Researcher: The target is the thiamin/hydroxymethyl pyrimidine-binding YkoF putative domain-containing protein from Petrotoga.

Target sequence: MLDGTNNETKKVCDFSCSMALYPLGTDDYVRIISDAIIKLRELKNIEITVGKMNTVVKGSKEDIFKAMNLITDEAQKRGSFALNITISNVCGLT

Starting minibinder: SKREEVEEMLAEIRAQMEAAGIKIDEKKWEKLRKKLEAAAAAPEKDLEKKIDEALDAFNDIMKPPKGNEKAIQIVYSFLSMLDAIFIKPLNN

Structure prediction before any mutation:
């Protein structure tokens, strides 16, 4: 199966960041989570995967930390929260 | 078809809610079903609005304070399937 190319040659991402947002003490947790994900999709130079247990963002270190700033800023506007984060330099984390 | 995917999505989410002991208001459930069916039938220009309406319907179903870990996991499952059915195809 070696056709002389790596069709998926270079991954552009250095890091992956798995994020699970847990709004606390609110009836609106569905909207808070969905609105945060909508905001994440507006970021450039990242790949976002909305998983069944979390949301994974892949990109450069700078862009991963920008995404973390964004989600925490948006969540703090809405109330108390917990945020589970896993960062890896292996982009295949999902 | 998107309609078939919506039916599978609804069945999966309902199963997760029942397994978690979440009581389901049938009137609110039918409202969610109708909003998702409308999204499946909507032209691309109206899709964002139909998805937002489905999110509001789902929010109303989950609204009683049941923000335990399982309820939030169900929210992520819902959002993941919504993305796969309606959003990801638009970006490919």
């Amino acid at each position: 199966m070696l056709d002389g190319t790596n069709n998926e040659t270079k991954k552009v991402c250095d890091f992956s960041c798995s994020m699970a947002l847990y709004p606390l003490g609110t009836d609106d947790y569905v909207r808070i989570i969905s609105d945060a994900i909508i905001k994440l999709r507006e970021l450039k130079n990242i790949e976002i995967t909305v998983g069944k247990m979390n949301t994974v963002v892949k990109g450069s270190k700078e862009d991963i930390f920008k995404a973390m700033n964004l989600i925490t800023d948006e969540a703090q506007k809405r109330g108390s929260f917990a945020l589970n984060i896993t960062i890896s330099n292996v982009c295949g984390l999902t | 078809s998107k309609r078939e995917e919506v039916e599978e999505m609804l069945a999966e989410i309902r199963a997760q809610m029942e397994a978690a002991g979440i009581k389901i208001d049938e009137k609110k459930w039918e409202k969610l079903r109708k909003k998702l069916e409308a999204a499946a039938a909507a032209p691309e220009k109206d899709l964002e609005k139909k998805i937002d309406e489905a999110l509001d319907a789902f929010n109303d179903i989950m609204k009683p304070p049941k923000g335990n870990e399982k309820a939030i996991q169900i929210v992520y499952s819902f959002l993941s399937m919504l993305d796969a059915i309606f959003i990801k195809p638009l970006n490919n």

All structures and outcomes here are computed predictions, not measurements.

The first trial is Y76L. The binder's Tyr76, in helix 4, hydrogen-bonds to the target's Leu21 backbone and rests against Ile33, Lys52, Met53 and Asn54. Is the swap predicted to help, hurt or be neutral?

Modeller: It hurts badly, leaving no reliable pose. Leucine lacks the ring's reach and the hydroxyl, so it probably cannot fill this site. The starting design remains the reference.

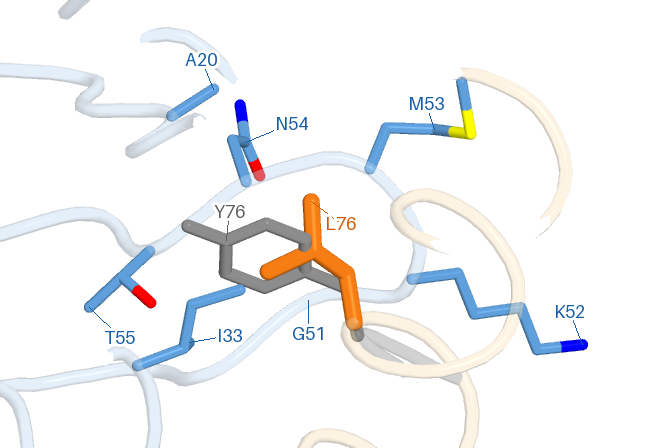
Y76L, with the old side chain gray, the new one orange, and target residues including Ile33, Lys52, Met53 and Asn54 blue. These views use one predicted model apiece and draw its polar contacts as dashes; the description keeps to bonds found in a majority of the models.

Researcher: In helix 3, Asp52 forms a salt bridge with the target's Arg31, while Leu79 in helix 4 touches its Ser34. Does D52W+L79S make a better or worse binder?

Modeller: A far worse one is predicted, with no dependable placement. Losing the charge pair or shrinking residue 79 could each be responsible.

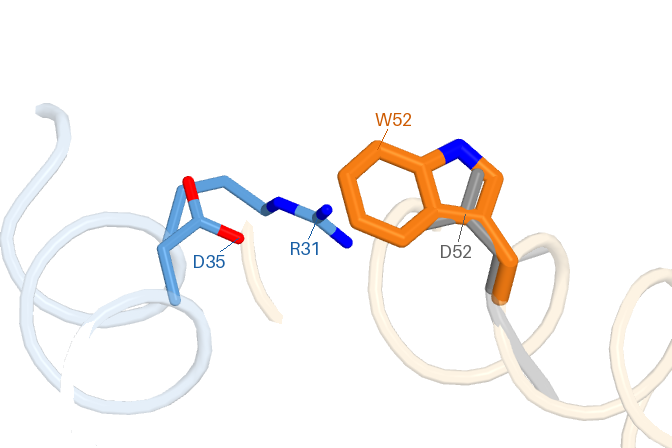
D52W near the target's Arg31 and Asp35, with the variant laid onto the earlier pose.

Researcher: The binder's loop residue Gly67 has no steady target contact. Does G67Q gain or lose affinity?

Modeller: It loses predicted affinity, and the pose becomes uncertain. Contacts don't explain this, though the loop may need glycine's backbone freedom.

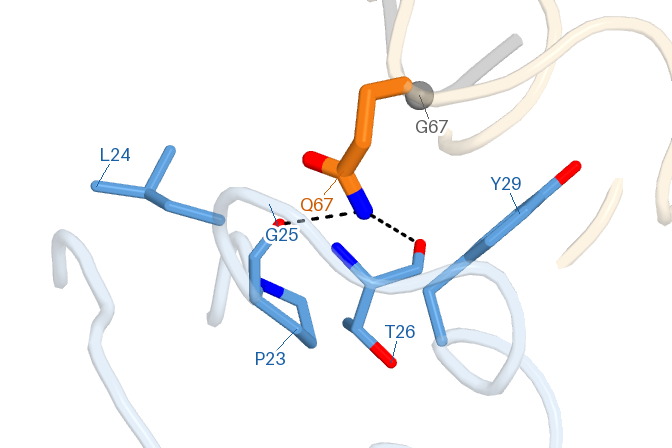
G67Q near the target's Pro23, Leu24, Gly25, Thr26 and Tyr29.

Researcher: The binder's Lys63, ending helix 3, and Pro65, in the following loop, both touch the target's Asp27. Is K63N+P65F positive, negative or null for affinity?

Modeller: Negative in the prediction. Asn63 still meets Asp27, Phe65 only grazes the target's Tyr29, and Lys66 now touches that ring. The binder's Asn59 loses contact with Arg31. Removing a positive charge beside an acidic loop may matter, but the swaps cannot be separated.

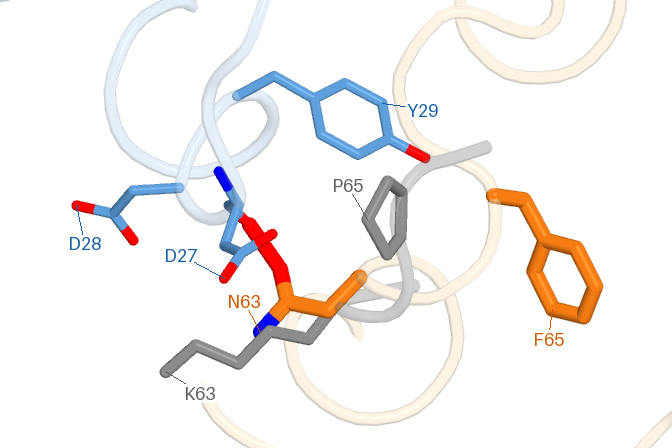
K63N+P65F beside the target's Asp27, Asp28 and Tyr29.

Researcher: Does L79N, replacing the leucine against the target's Ser34, improve or worsen binding?

Modeller: It improves predicted binding and becomes the reference. Asn79 hydrogen-bonds to Ser34 and also touches Ile37. The binder's Ile72 and Val75 gain contact with the target's Ile33, and Tyr76 with Ile37. The amide probably suits the serine hydroxyl and lets helix 4 settle closer.

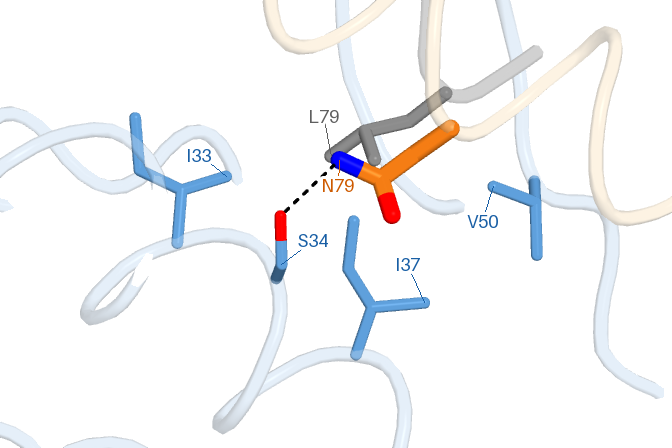
L79N among the target's Ile33, Ser34, Ile37 and Val50.

Researcher: Early in helix 4, Lys70 has no steady contact and Ala71 touches the target's Tyr29. Does K70A+A71P help or hurt?

Modeller: It is predicted to help, and both swaps join the reference. Ala70 and Pro71 both lie against Tyr29, and the binder's Lys63 gains a salt bridge with Asp28, although Tyr76 loses touch with Ala20. Proline often suits a helix's first turn, but this trial cannot divide the credit.

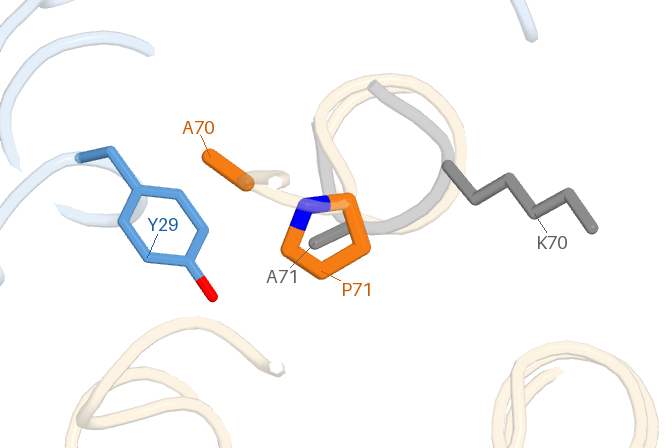
K70A+A71P beside the target's Tyr29.

Researcher: The binder's Tyr76 now touches Ile37 as well as its earlier target partners. Is Y76L better or worse in this setting?

Modeller: Far worse, again without a trustworthy predicted pose. The gains elsewhere apparently cannot replace the tyrosine's packing and its bond to Leu21.

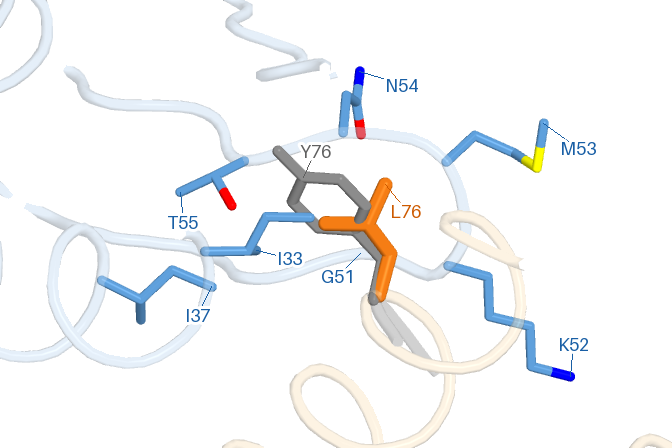
Y76L among target residues including Ile33, Ile37, Met53 and Asn54.

Researcher: P71A restores alanine where the binder's proline meets the target's Tyr29. Is affinity gained or lost?

Modeller: Lost, by prediction. Ala71 still touches Tyr29, but Ala70 no longer does, and the bridge from Lys63 to Asp28 disappears. So proline itself contributes, perhaps by holding the neighbouring loop in shape.

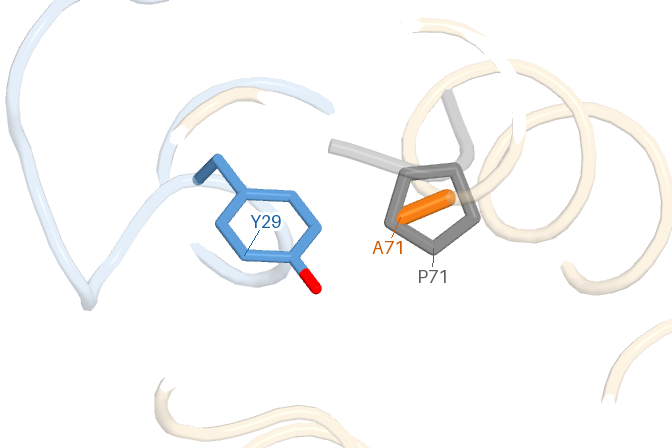
P71A beside the target's Tyr29.

Researcher: Asn59, in helix 3, hydrogen-bonds to the target's Asp28 and touches Val30 and Arg31. How does N59R rate for affinity?

Modeller: Negative, most likely. Arg59 keeps the packing but loses the hydrogen bond. The binder's Lys63 also loses its bridge, and Pro65 leaves Asp27 and Tyr29. Arginine may be too long here, and its charge is poorly placed beside Arg31.

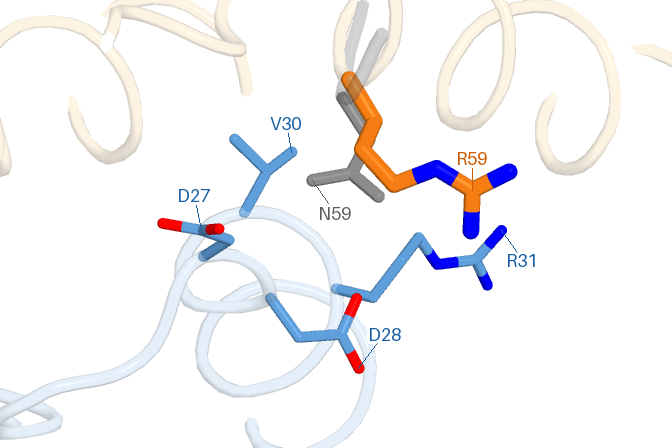
N59R near the target's Asp27, Asp28, Val30 and Arg31.

Researcher: The binder's Lys63 touches the target's Asp27 and pairs with Asp28. Does K63E improve or worsen binding?

Modeller: It worsens predicted binding. Glu63 makes a backbone hydrogen bond with the target's Tyr29, but the salt bridge goes, as does Pro65's contact with Asp27. The aspartates probably repel the new acid.

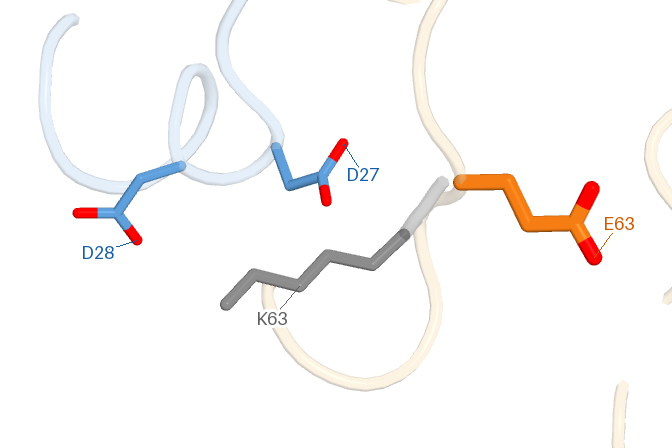
K63E beside the target's Asp27 and Asp28.

Researcher: The binder's Ala70 rests on the target's Tyr29. Does A70D help, hurt or change nothing?

Modeller: It hurts greatly in the model, and Asp70 holds no steady contact. Lysine had none here either, so the lost contact seems insufficient to explain it. Negative charge may be unwelcome near the target's acidic loop.

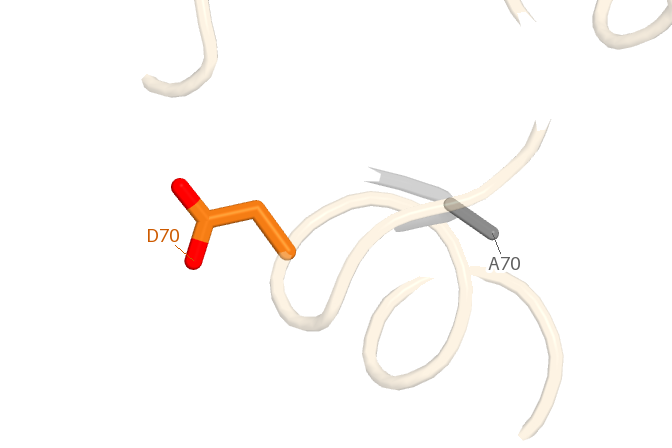
A70D, with the earlier binder laid onto the new pose.

Researcher: The binder's Asn79 bonds to the target's Ser34 and touches Ile37. Does N79D make a better or worse binder?

Modeller: Far worse, with no convincing predicted pose. Aspartate has nearly the same shape but is charged and cannot donate a side-chain hydrogen bond. Since leucine was tolerated, burying the charge is the likelier problem.

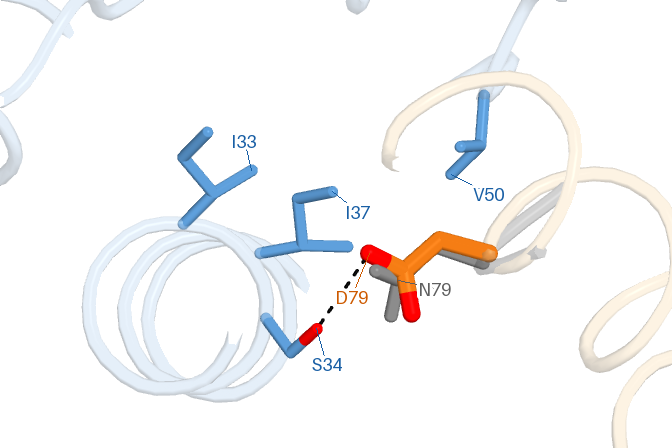
N79D among the target's Ile33, Ser34, Ile37 and Val50.

Researcher: Further along helix 4, Asp83 pairs with the target's Arg41 and touches Val50. Does D83G gain or lose affinity?

Modeller: It is expected to lose a great deal, and no firm pose emerges. Glycine removes the side chain behind both interactions and may also loosen the helix.

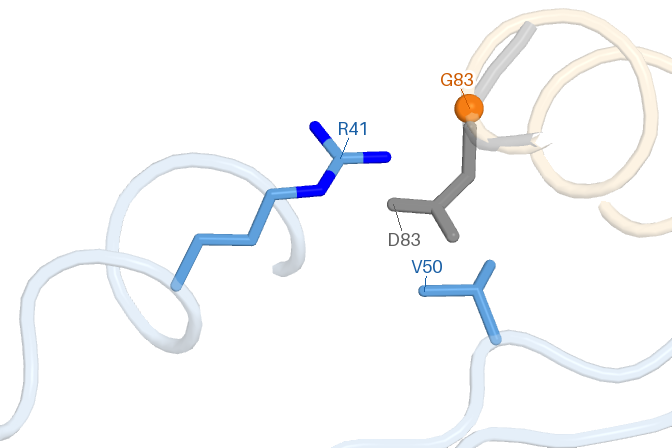
D83G near the target's Arg41 and Val50, with the variant laid onto the earlier pose.

Researcher: V75E+D83N changes that same aspartate along with the binder's Val75, which sits against the target's Tyr29, Val30 and Ile33. Positive, negative or null?

Modeller: Strongly negative in the prediction, with the placement unresolved. Glu75 would put charge on a hydrophobic patch, while Asn83 cannot form a salt bridge. Either might suffice.

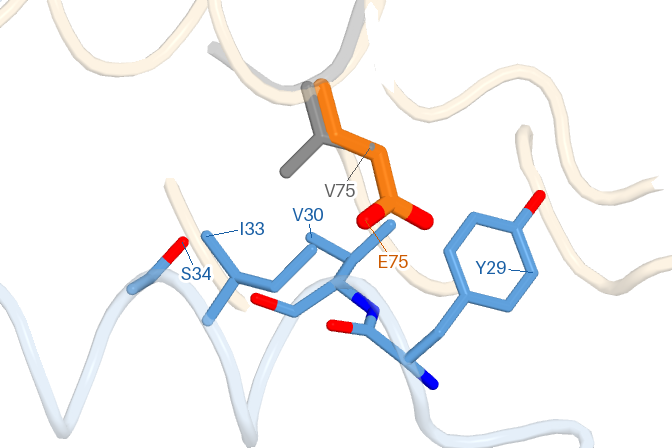
V75E near the target's Tyr29, Val30, Ile33 and Ser34, with the variant laid onto the earlier pose.

Researcher: Gln73, in helix 4, touches the target's Met53. Does Q73F improve or worsen binding?

Modeller: It worsens modelled binding. Phe73 still touches Met53 and finds no new partner, so the contacts don't account for the drop.

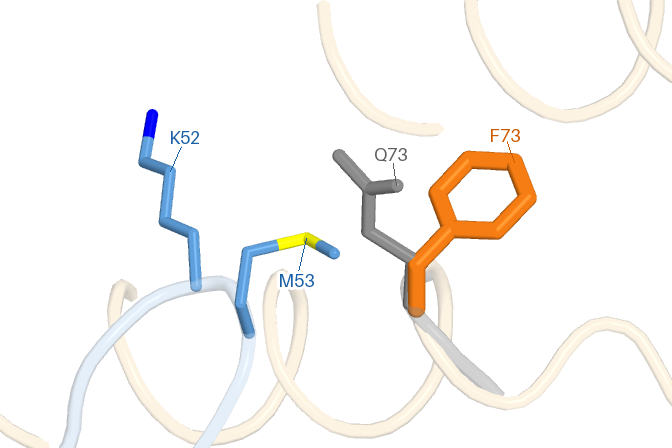
Q73F beside the target's Lys52 and Met53.

Researcher: The binder's Pro65 lies against the target's Asp27 and Tyr29. Does P65D help or hurt?

Modeller: It is predicted to hurt severely. Asp65 has no steady contact, and Pro71 leaves Tyr29. New contacts from the binder's Tyr76 to Ala20 and Ser77 to Lys52 don't compensate. Repulsion from the target's Asp27 is a plausible cause.

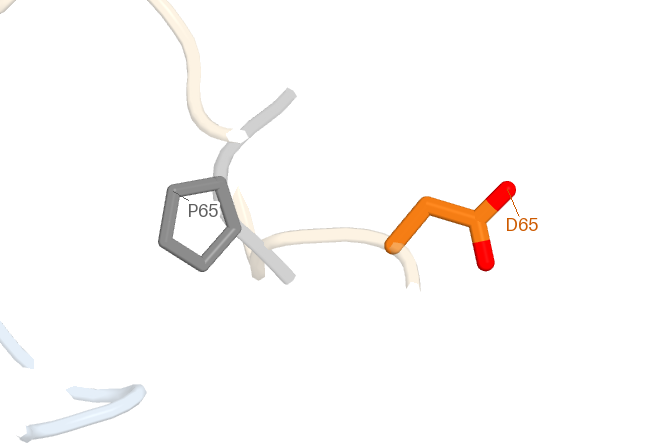
P65D, with the earlier binder laid onto the new pose.

Researcher: Does P65V, replacing that same proline by Asp27 and Tyr29, give a better or worse binder?

Modeller: A better one is predicted, and it becomes the reference. Val65 makes a backbone hydrogen bond with the target's Tyr29. The binder's Met62 gains packing on that ring and Lys63 gains a bridge to Asp27, though Ala70 leaves Tyr29 and Tyr76 leaves Lys52. Valine may free the backbone without bringing aspartate's charge.

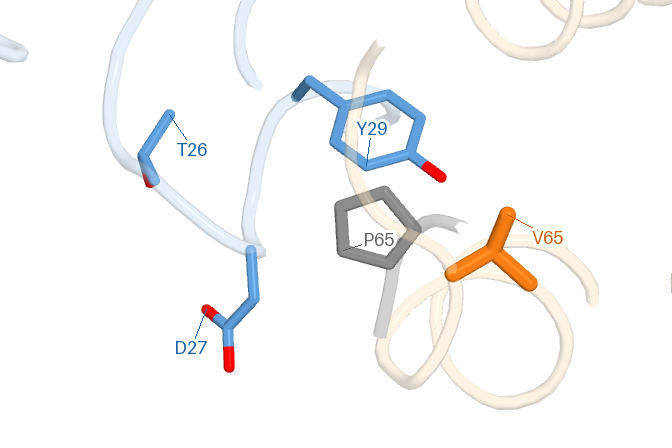
P65V near the target's Thr26, Asp27 and Tyr29.

Researcher: Gln16, in helix 1, has no steady contact. Ser80, in helix 4, hydrogen-bonds to the target's Val50 backbone and touches Gly51 and Lys52. Does Q16E+S80N gain or lose affinity?

Modeller: Neither; predicted affinity is about the same, so the reference stands. Glu16 only brushes the target's Lys52, and Asn80 reproduces the serine's contacts.

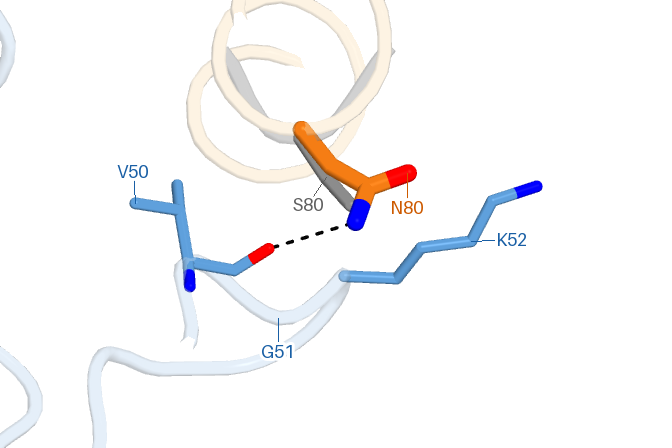
S80N beside the target's Val50, Gly51 and Lys52.

Researcher: And S80N alone, against that same target strand and loop: positive, negative or null?

Modeller: Null, most likely. Asn80 keeps the bond to Val50, and a backbone hydrogen bond from the binder's Ser77 to Lys52 brings no clear predicted gain. Either small polar side chain seems to serve, and Ser80 stays.

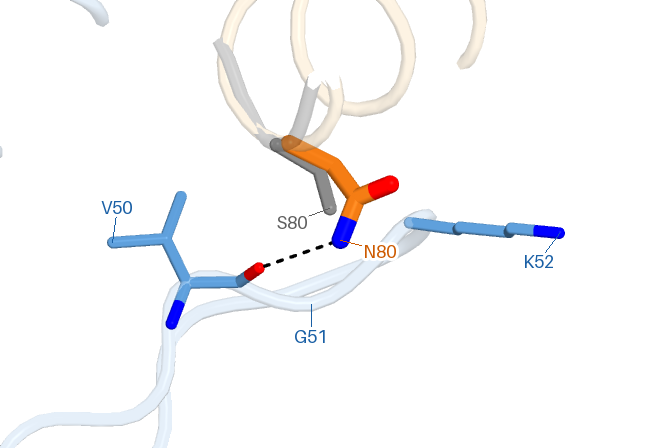
S80N alone, with the target's Val50, Gly51 and Lys52.

Researcher: Which design is best overall?

Modeller: The one carrying P65V+K70A+A71P+L79N. It is predicted to bind far better than the start, with a confidently modelled interface.

Final sequence: SKREEVEEMLAEIRAQMEAAGIKIDEKKWEKLRKKLEAAAAAPEKDLEKKIDEALDAFNDIMKPVKGNEAPIQIVYSFNSMLDAIFIKPLNN

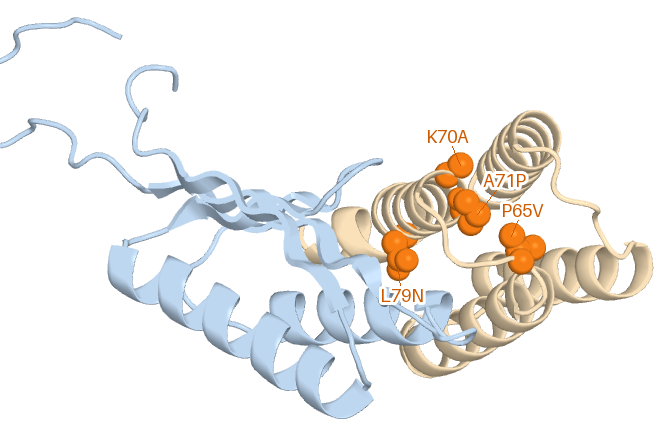
The final complex, with the target pale blue, the binder pale orange and the changed side chains as orange spheres.

Researcher: What does this target want from a binder?

Modeller: Along helix 4, the predictions favor tyrosine at 76, reaching the target's Leu21 backbone, with hydrophobic Ile72 and Val75 covering Ile33. They favor a neutral amide at 79 for Ser34, serine or asparagine at 80 for the Val50 backbone, and aspartate at 83 for Arg41.

From helix 3, they favor Asn59 and a positive Lys63 facing the target's Asp27 and Asp28. The binder's Asp52 and Asp56 pair with Arg31, though neither was tested alone. Around the target's Tyr29, the preferred arrangement is valine at 65 and proline at 71, with glycine kept at 67.

The predictions argue against acids at binder positions 63, 65, 70 and 79, against leucine at 76 or glycine at 83, and against the bulkier Arg59 and Phe73.